Substitutions in a minibinder against an Acinetobacter junii phosphatase

The target is a protein-tyrosine phosphatase family protein from Acinetobacter junii, possibly a single domain of it: MGFVWLIRGLLAGCPCPGVVRETALDLKYLQDVGITDLVSLTEESFNPDLAAEFGITVSHFPIDDMSVPSLQDTYQFCLFIDQKISHRKSIALHCKAGLGRTGTMLAVYFLWKARLQKTALEAIEYIRSLNYLMIQSEQQIDFLYDFSIFLEKHIDSNVLVSKA

The starting design is a 68-residue minibinder: QSSSSSSSSSSKIILIKIVNILLRILHELYAEFRKENKGDPEKTKKYREKFDEEEIILRKIREKVLEL

Here is the predicted structure of the unmutated complex.
């Protein structure tokens, strides 16, 4: 199956529809569990017309296989997810197998929502408690540490931002 | 909570600044290590274990200070 909730009803990860079962069956499953938005992390976007037949909107955030996004693009990804959730959308992230890139971006959002209360290690451990195969490469681990440090510097982490 | 609170609040601000400086230094050392050891996974793994221990300690101190 490969579908897991990071935040029940709000944010999930999954394989590309069609990898586990036939595409229509996978899209029906996403519809039945309440997914309204599919974020495609693959180099080429999932077919938006096909997803639309199941009431699912596709957004494309391409990450090359074997690569990670820039820290700036990752920050924008987090804002994008926040915006969708604020409009009561239910989002599934997918890559090919739903493990490497998907697990990494779920950990990204976990760190983002933790408001500096969780370390990169804690995020990796939590995501892997959902599916032990998630976050598959050293480059993805390195990136999560880099993003955690980026957040400490740039997200209202200190009184310096709140003072004139 | 009157004068005491004001004095405690001033000490709290100084302690928070110190912890944040230490975290920044720890993060800069991590970034320097990463630059110098790119492509050495075994060395990186060992460094991360020490980094994780130190970062957790500093974050716990920060939480404790904020509770004062």
């Amino acid at each position: 199956m490969g579908f897991v909730w990071l935040i029940r009803g709000l944010l999930a990860g999954c394989p590309c529809p069609g990898v586990v079962r036939e595409t229509a069956l996978d899209l029906k499953y996403l519809q039945d569990v309440g997914i309204t938005d599919l974020v495609s992390l693959t180099e080429e976007s999932f077919n938006p017309d096909l997803a639309a037949e199941f009431g699912i909107t596709v957004s494309h955030f391409p990450i090359d296989d074997m690569s990670v996004p820039s820290l700036q693009d990752t920050y924008q990804f987090c804002l994008f997810i926040d915006q969708k959730i604020s409009h009561r959308k239910s989002i599934a992230l997918h890559c090919k197998a739903g493990l490497g890139r998907t697990g990494t971006m779920l950990a990204v959002y976990f760190l983002w929502k933790a408001r500096l209360q969780k370390t990169a290690l804690e995020a990796i451990e939590y995501i892997r408690s959902l599916n032990y195969l998630m976050i598959q490469s050293e480059q993805q681990i390195d990136f999560l540490y880099d993003f955690s440090i980026f957040l400490e510097k740039h997200i209202d982490s200190n009184v310096l931002v709140s003072k004139a | 909570q009157s004068s005491s609170s004001s004095s405690s609040s001033s000490s709290k601000i100084i302690l928070i600044k110190i912890v944040n400086i230490l975290l920044r230094i720890l993060h800069e050392l991590y970034a320097e290590f990463r630059k110098e050891n790119k492509g050495d996974p075994e060395k990186t793994k060992k460094y991360r274990e020490k980094f994780d221990e130190e970062e957790i300690i500093l974050r716990k101190i920060r939480e404790k200070v904020l509770e004062l």

All structures and binding outcomes here are computed predictions, and none has been measured.

State whether R48K with R62M is favourable or unfavourable for binding. Strongly unfavourable, by prediction. In the binder's second helix, R48 forms salt bridges with the target's E138 and D142 and lies against its Y145, while R62 pairs with its E152. Lysine has less reach than arginine and methionine has no charge, so either may weaken these pairings. The variant cannot be placed reliably on the target, and the starting design remains the parent, the best so far.

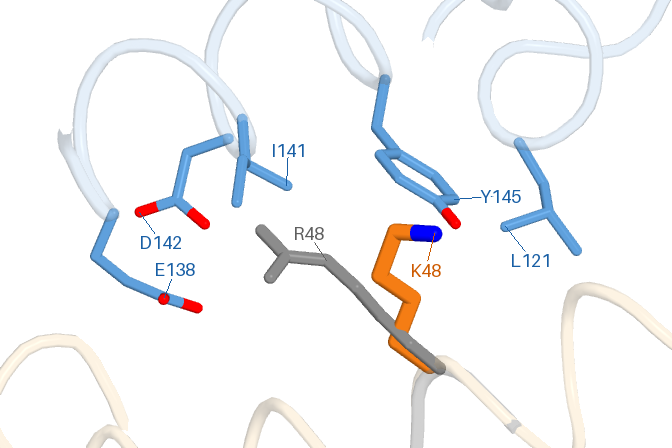
R48K, overlaid on the parent's pose near target E138, D142 and Y145, with the old side chain gray, the new one orange and target residues blue. The close-ups each come from a single predicted structure, whose polar contacts are dashed; the text counts only contacts that most of the models share.

Do R34E and R62M make this a better binder? No, a much worse one is predicted, with no dependable pose. R34, in the first helix, pairs with the target's D142 and D146, which would probably repel a glutamate. The bridge from R62 is also removed, so the blame cannot be divided.

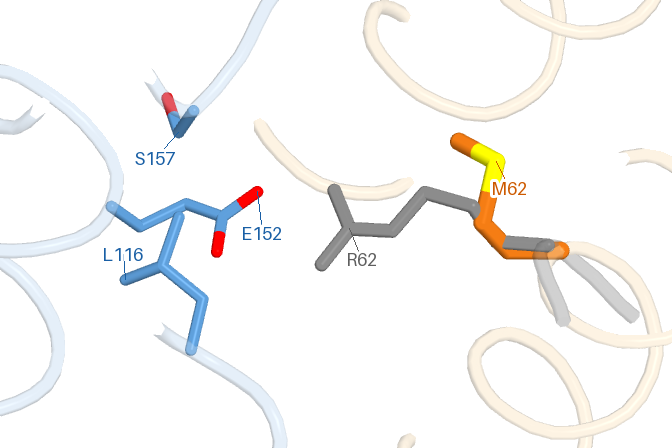
R62M, overlaid on the parent's pose near target L116, E152 and S157.

Would N20Q, R48I and R62I hurt how the binder sticks to the target? Yes, they are predicted to hurt, and the docking becomes uncertain. N20, in the first helix, only grazes the target's E152 and S157. The isoleucines are likelier causes, since they cannot replace the arginines' salt bridges.

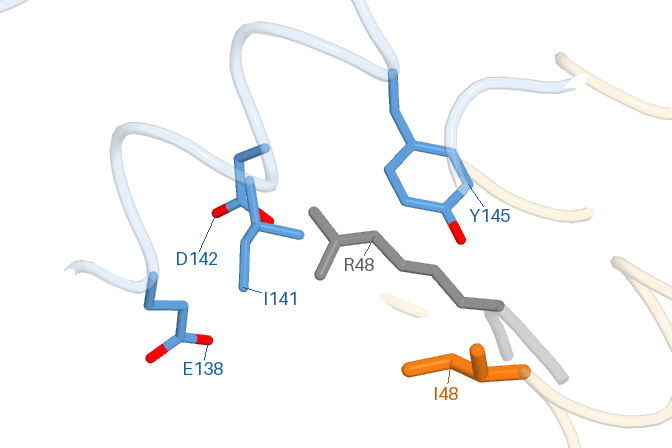
R48I beside target E138, I141, D142 and Y145.

If we make L66A, do we lose affinity? Yes, predicted affinity falls. Neither residue at this position, near the end of the second helix, keeps steady contact with the target, so the contacts do not explain the loss.

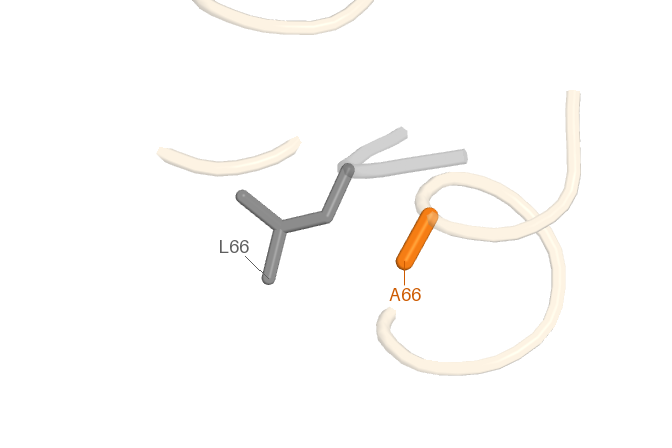
L66A, with no target residue near enough to draw.

Do Y30R, R59M and R62K cost us anything in binding? Yes, much predicted binding is lost, along with a reliable pose. The parent's Y30, in the first helix, rests on the target's Y145 and I149. Its R59, in the second, hydrogen-bonds to the target's L116 backbone and joins R62 in pairing with E152. Aromatic packing and charge pairing are disturbed together, and either could matter.

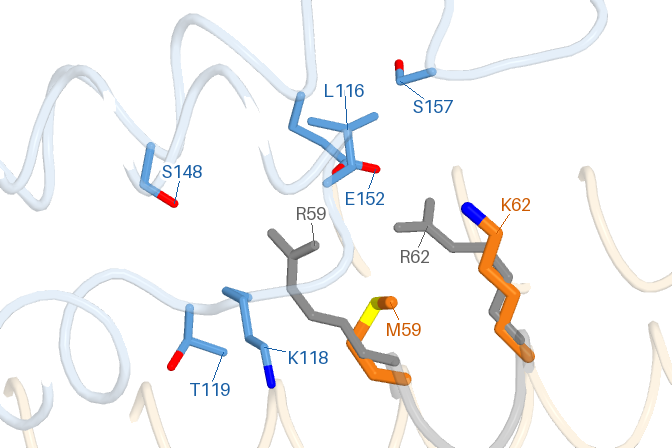
R59M and R62K, overlaid on the parent's pose near target L116, T119 and E152.

What happens to binding in the R48L, E55L variant? It likely drops sharply, and no convincing complex emerges. E55, in the second helix, only brushes the target's T119. Leucine at 48 gives up the bridges to the target's E138 and D142, a plausible cause, although the other substitution may contribute.

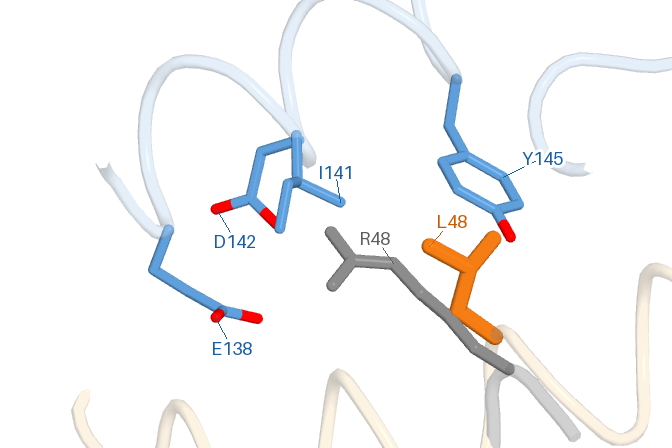
R48L, overlaid on the parent's pose near target E138, D142 and Y145.

State whether N20Q, E55M and R59K together are favourable or unfavourable. Unfavourable, in the model. Q20 has no lasting contact, and M55 still only skims the target's T119. K59 keeps the hydrogen bond to the target's L116 backbone and settles against K118 and T119, but loses the bridge to E152, which may account for part of the decline.

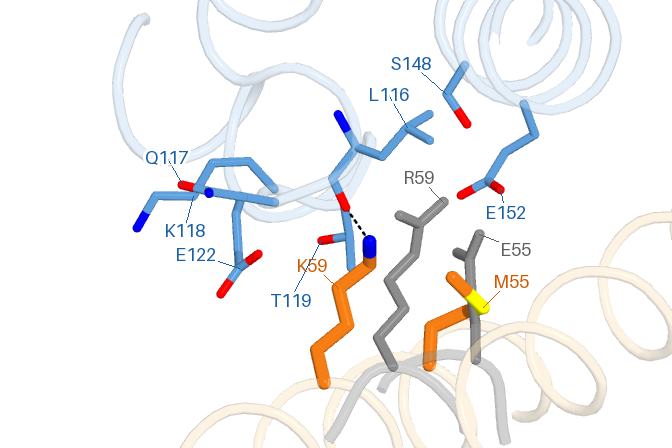
R59K and E55M near target L116, K118, T119 and E152.

Do L23F, R34E and R59V make this a better binder? No, it is predicted to be far worse, with its placement unresolved. L23, in the first helix, hardly reaches the target's E152, and valine cannot make R59's polar contacts. R34E again sets an acid opposite the target's D142 and D146, making it a suspect.

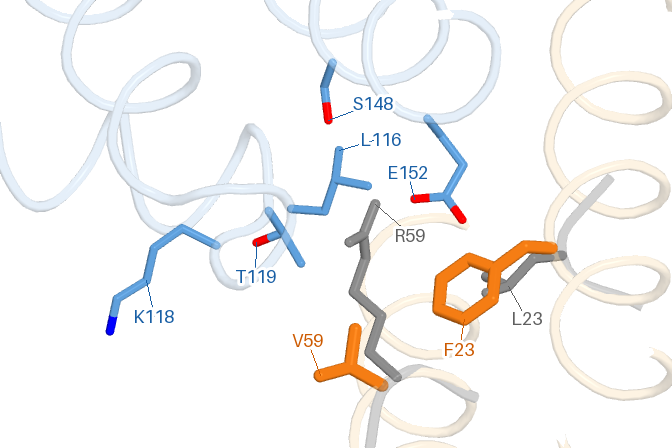
R59V and L23F, overlaid on the parent's pose near target L116, T119 and E152.

Would E55D hurt binding? No, it should help, according to the prediction. Aspartate keeps the charge, is a carbon shorter, and packs against the target's T119, which glutamate only brushed. The binder's R59 also gains a hydrogen bond to the target's S148 and packing on E152, suggesting a closer fit. This variant becomes the parent.

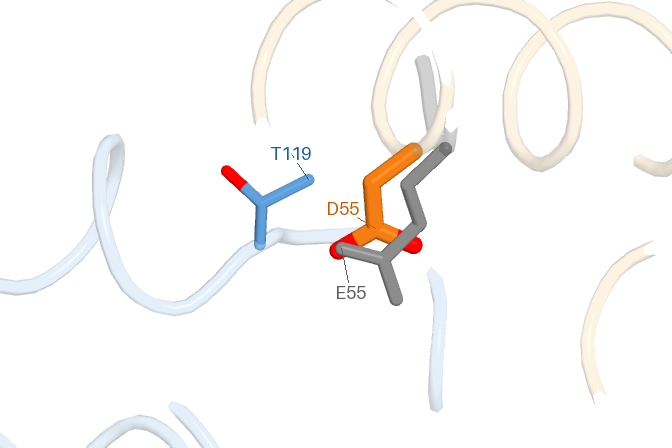
E55D beside target T119.

If we make K12Y, Y30F, I56M and L66V, do we lose affinity? Yes, predicted affinity falls steeply, and the pose is doubtful. In this parent, K12 touches the target's A164, Y30 its Y145 and I149, I56 its T119, and L66 its L160 and A164. With so many packing surfaces reshaped, no single cause stands out.

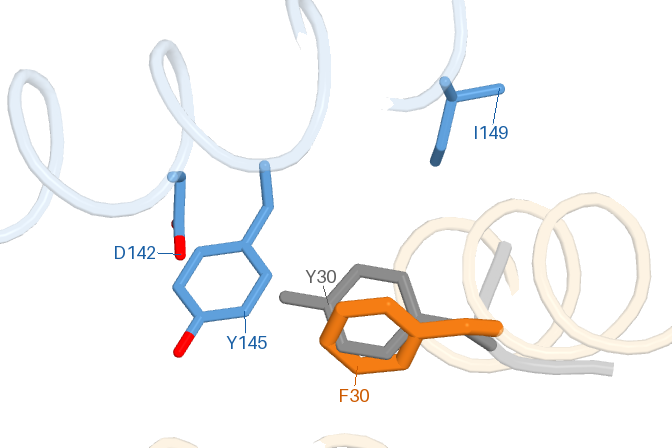
Y30F beside target D142, Y145 and I149.

Do R59V and E63N cost us any binding? No, the model shows a gain. V59 gives up arginine's bonds to the target's L116, S148 and E152 and instead nestles against Q117 and T119. N63 packs on the target's Q117 and hydrogen-bonds to its backbone, where E63 had only a glancing contact. Compact side chains seem to suit this target loop, and R59 proves dispensable in this combination. Both substitutions are carried forward.

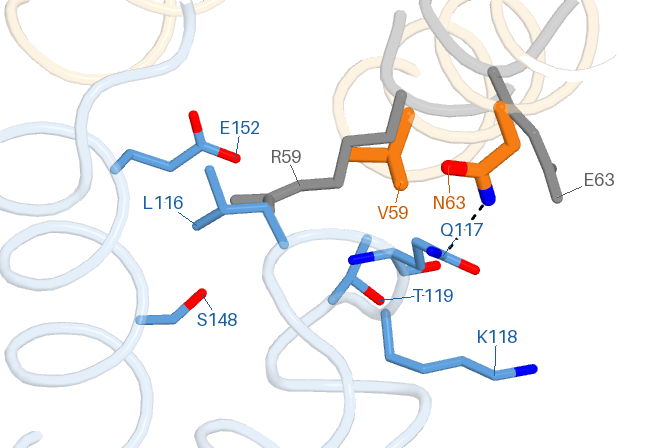
R59V and E63N near target L116, Q117, T119 and E152.

What happens to binding with L23F, R48G, F51V and R62M? It likely goes far down, and no trustworthy pose remains. L23 has little contact to lose, but R48 and F51 both lie against the target's Y145, and R48 bridges to E138 and D142. R62 now bonds to the target's L116 backbone and touches L160, besides pairing with E152. The replacements probably weaken both patches, and glycine may loosen the helix.

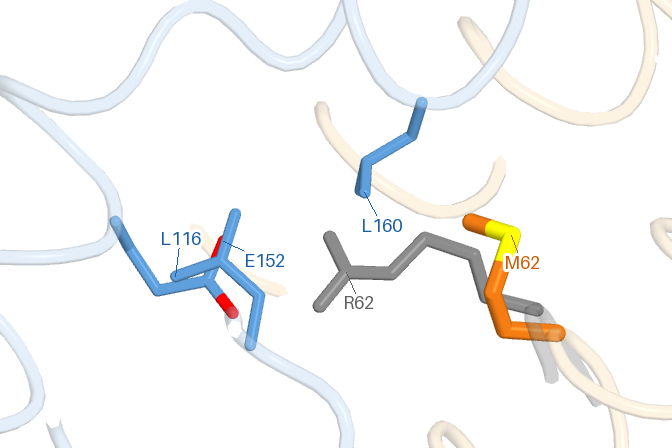
R62M, overlaid on the parent's pose near target L116, E152 and L160.

State whether R24I, H27R and E54T together are favourable or unfavourable. Favourable, by prediction. In the first helix, I24 packs on the target's E152 and K153, where R24 had no stable contact. R27 keeps histidine's packing on the target's I149, forms a salt bridge with E152 and hydrogen-bonds to the S148 backbone, as its length and charge allow. Position 54 stays out of contact. The binder's E28 now meets the target's I149 and pairs with K153, while Y30 leaves I149. The gain probably comes from the first helix, and the whole set enters the parent.

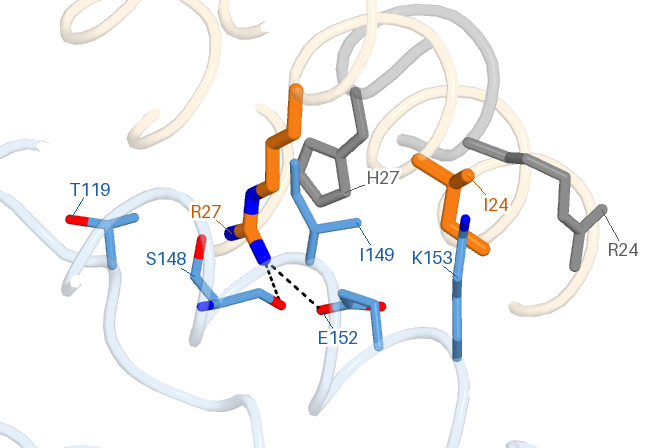
H27R and R24I near target S148, I149, E152 and K153.

Do R27Y, R34P and L66R make this a better binder? No, the prediction is much worse, without a credible pose. Tyrosine cannot keep R27's salt bridge to the target's E152. Proline removes the bridges to D142 and D146 and may kink the helix, while R66 brings charge to the target's nonpolar L160 and V161. Any of these could contribute.

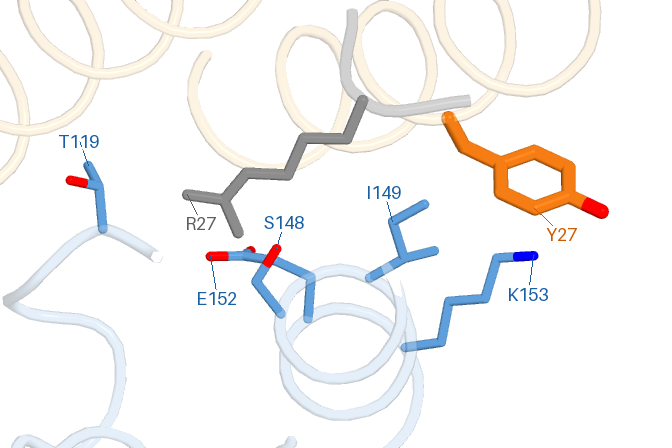
R27Y, overlaid on the parent's pose near target S148, I149 and E152.

Would N20S, P41Q, T44I and L66A hurt binding? No, they are predicted to help. Q41, early in the second helix, packs on and hydrogen-bonds to the target's E138, with which proline had no steady contact. S20 remains marginal, position 44 stays clear of the target, and the binder's I16 gains packing on the target's S157. A66 keeps contact with the target's L160 but loses V161. L66A was unfavourable alone in an earlier parent, so it may simply be tolerated here. All four substitutions are kept.

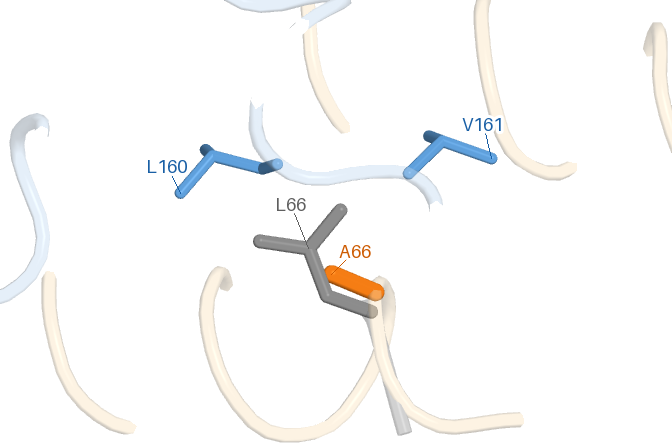
L66A beside target L160 and V161.

If we make R48Y and D55N, do we lose affinity? Yes, a large loss is predicted, and the binder finds no clear position. The parent's R48 pairs with the target's E138 and lies on Y145, while D55 sits against T119. Both replacements are neutral, so the lost charge at either site may be responsible.

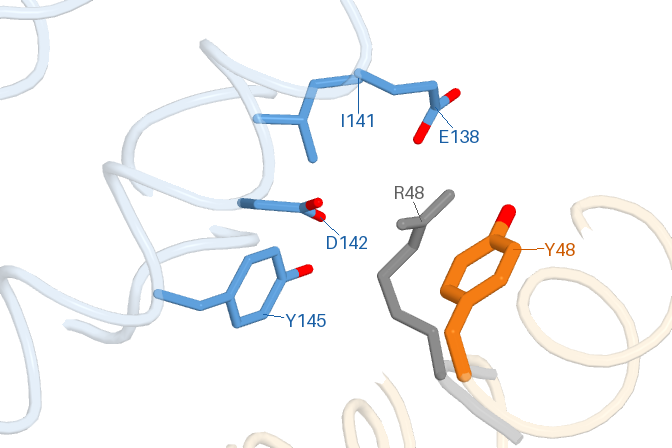
R48Y, overlaid on the parent's pose near target E138, D142 and Y145.

Do E28Q, R48S and D55H cost us anything? Yes, computed binding falls heavily and the pose is unreliable. Glutamine cannot keep E28's salt bridge to the target's K153, serine lacks R48's reach and charge, and histidine may fit poorly against T119. Their effects cannot be separated.

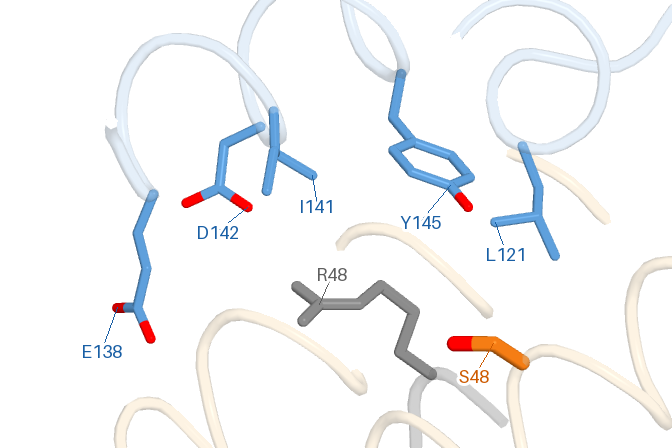
R48S beside target E138, D142 and Y145.

What happens to binding in the D55A variant? It likely goes down a long way. Alanine scarcely reaches the target's T119, and the binder's R27 loses its hydrogen bond to the S148 backbone. This lone substitution suggests that aspartate both fills the space and helps organize nearby contacts.

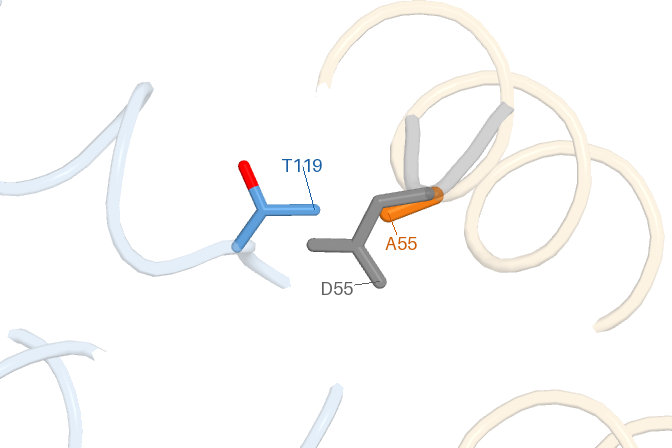
D55A beside target T119.

State whether R34L with I56L is favourable or unfavourable. Unfavourable, as modelled. L34 still touches the target's D142 but cannot form salt bridges with it or D146. L56 keeps contact with the target's T119 and adds E122, while the binder's R48 regains its bridge to D142 and leaves Y145. The new contacts apparently do not repay the losses, so the parent stands.

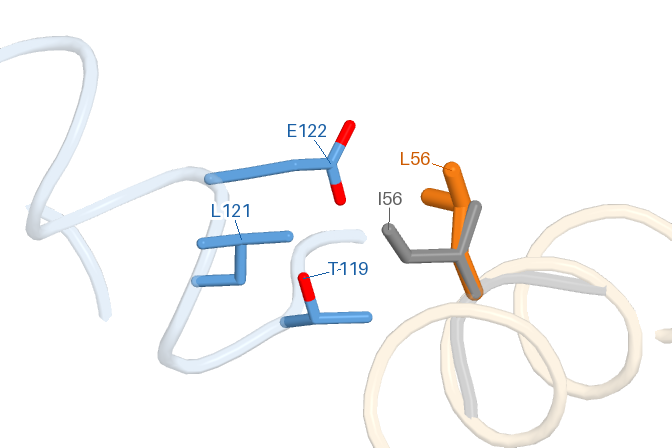
I56L beside target T119, L121 and E122.

The best design combines N20S, R24I, H27R, P41Q, T44I, E54T, E55D, R59V, E63N and L66A. It is predicted to bind far better than the start, with a confidently modelled interface: QSSSSSSSSSSKIILIKIVSILLIILRELYAEFRKENKGDQEKIKKYREKFDETDIILVKIRNKVAEL

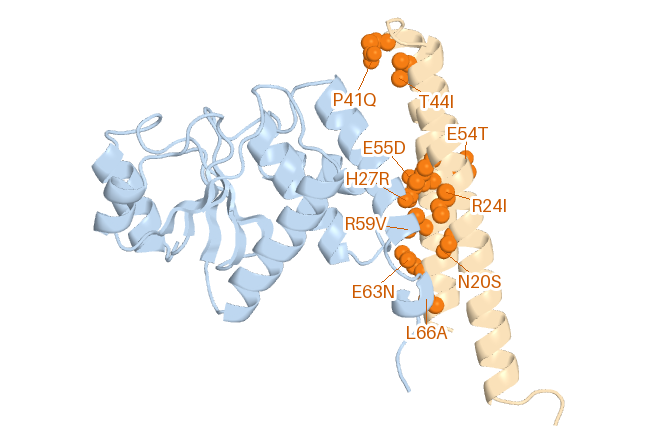
The final complex, with the target pale blue, the binder pale orange and side chains that differ from the start as orange spheres.

The predictions favor long, positive binder side chains facing the target's acidic helix: R34 at D142 and D146, R48 and K45 at E138, and R27 and R62 at E152. The binder's Q41 adds a hydrogen bond to E138, and its E28 complements the target's K153. Every step replacing R34, R48 or R62 fares worse, although none changes one of them alone.

Between these charges, the models favor covering the target's Y145 with the binder's aromatic Y30 and F51 and hydrogen-bonding D52, with nonpolar I24 against the target's E152 and K153. Along the target loop from L116 to T119, they favor the compact D55, I56, V59 and N63. Aspartate at 55 has the clearest support, outperforming both glutamate and alanine in single substitutions.

The predictions argue against an acid at binder position 34, against trading away the arginines at 27, 34, 48 and 62, and against trimming D55 to alanine.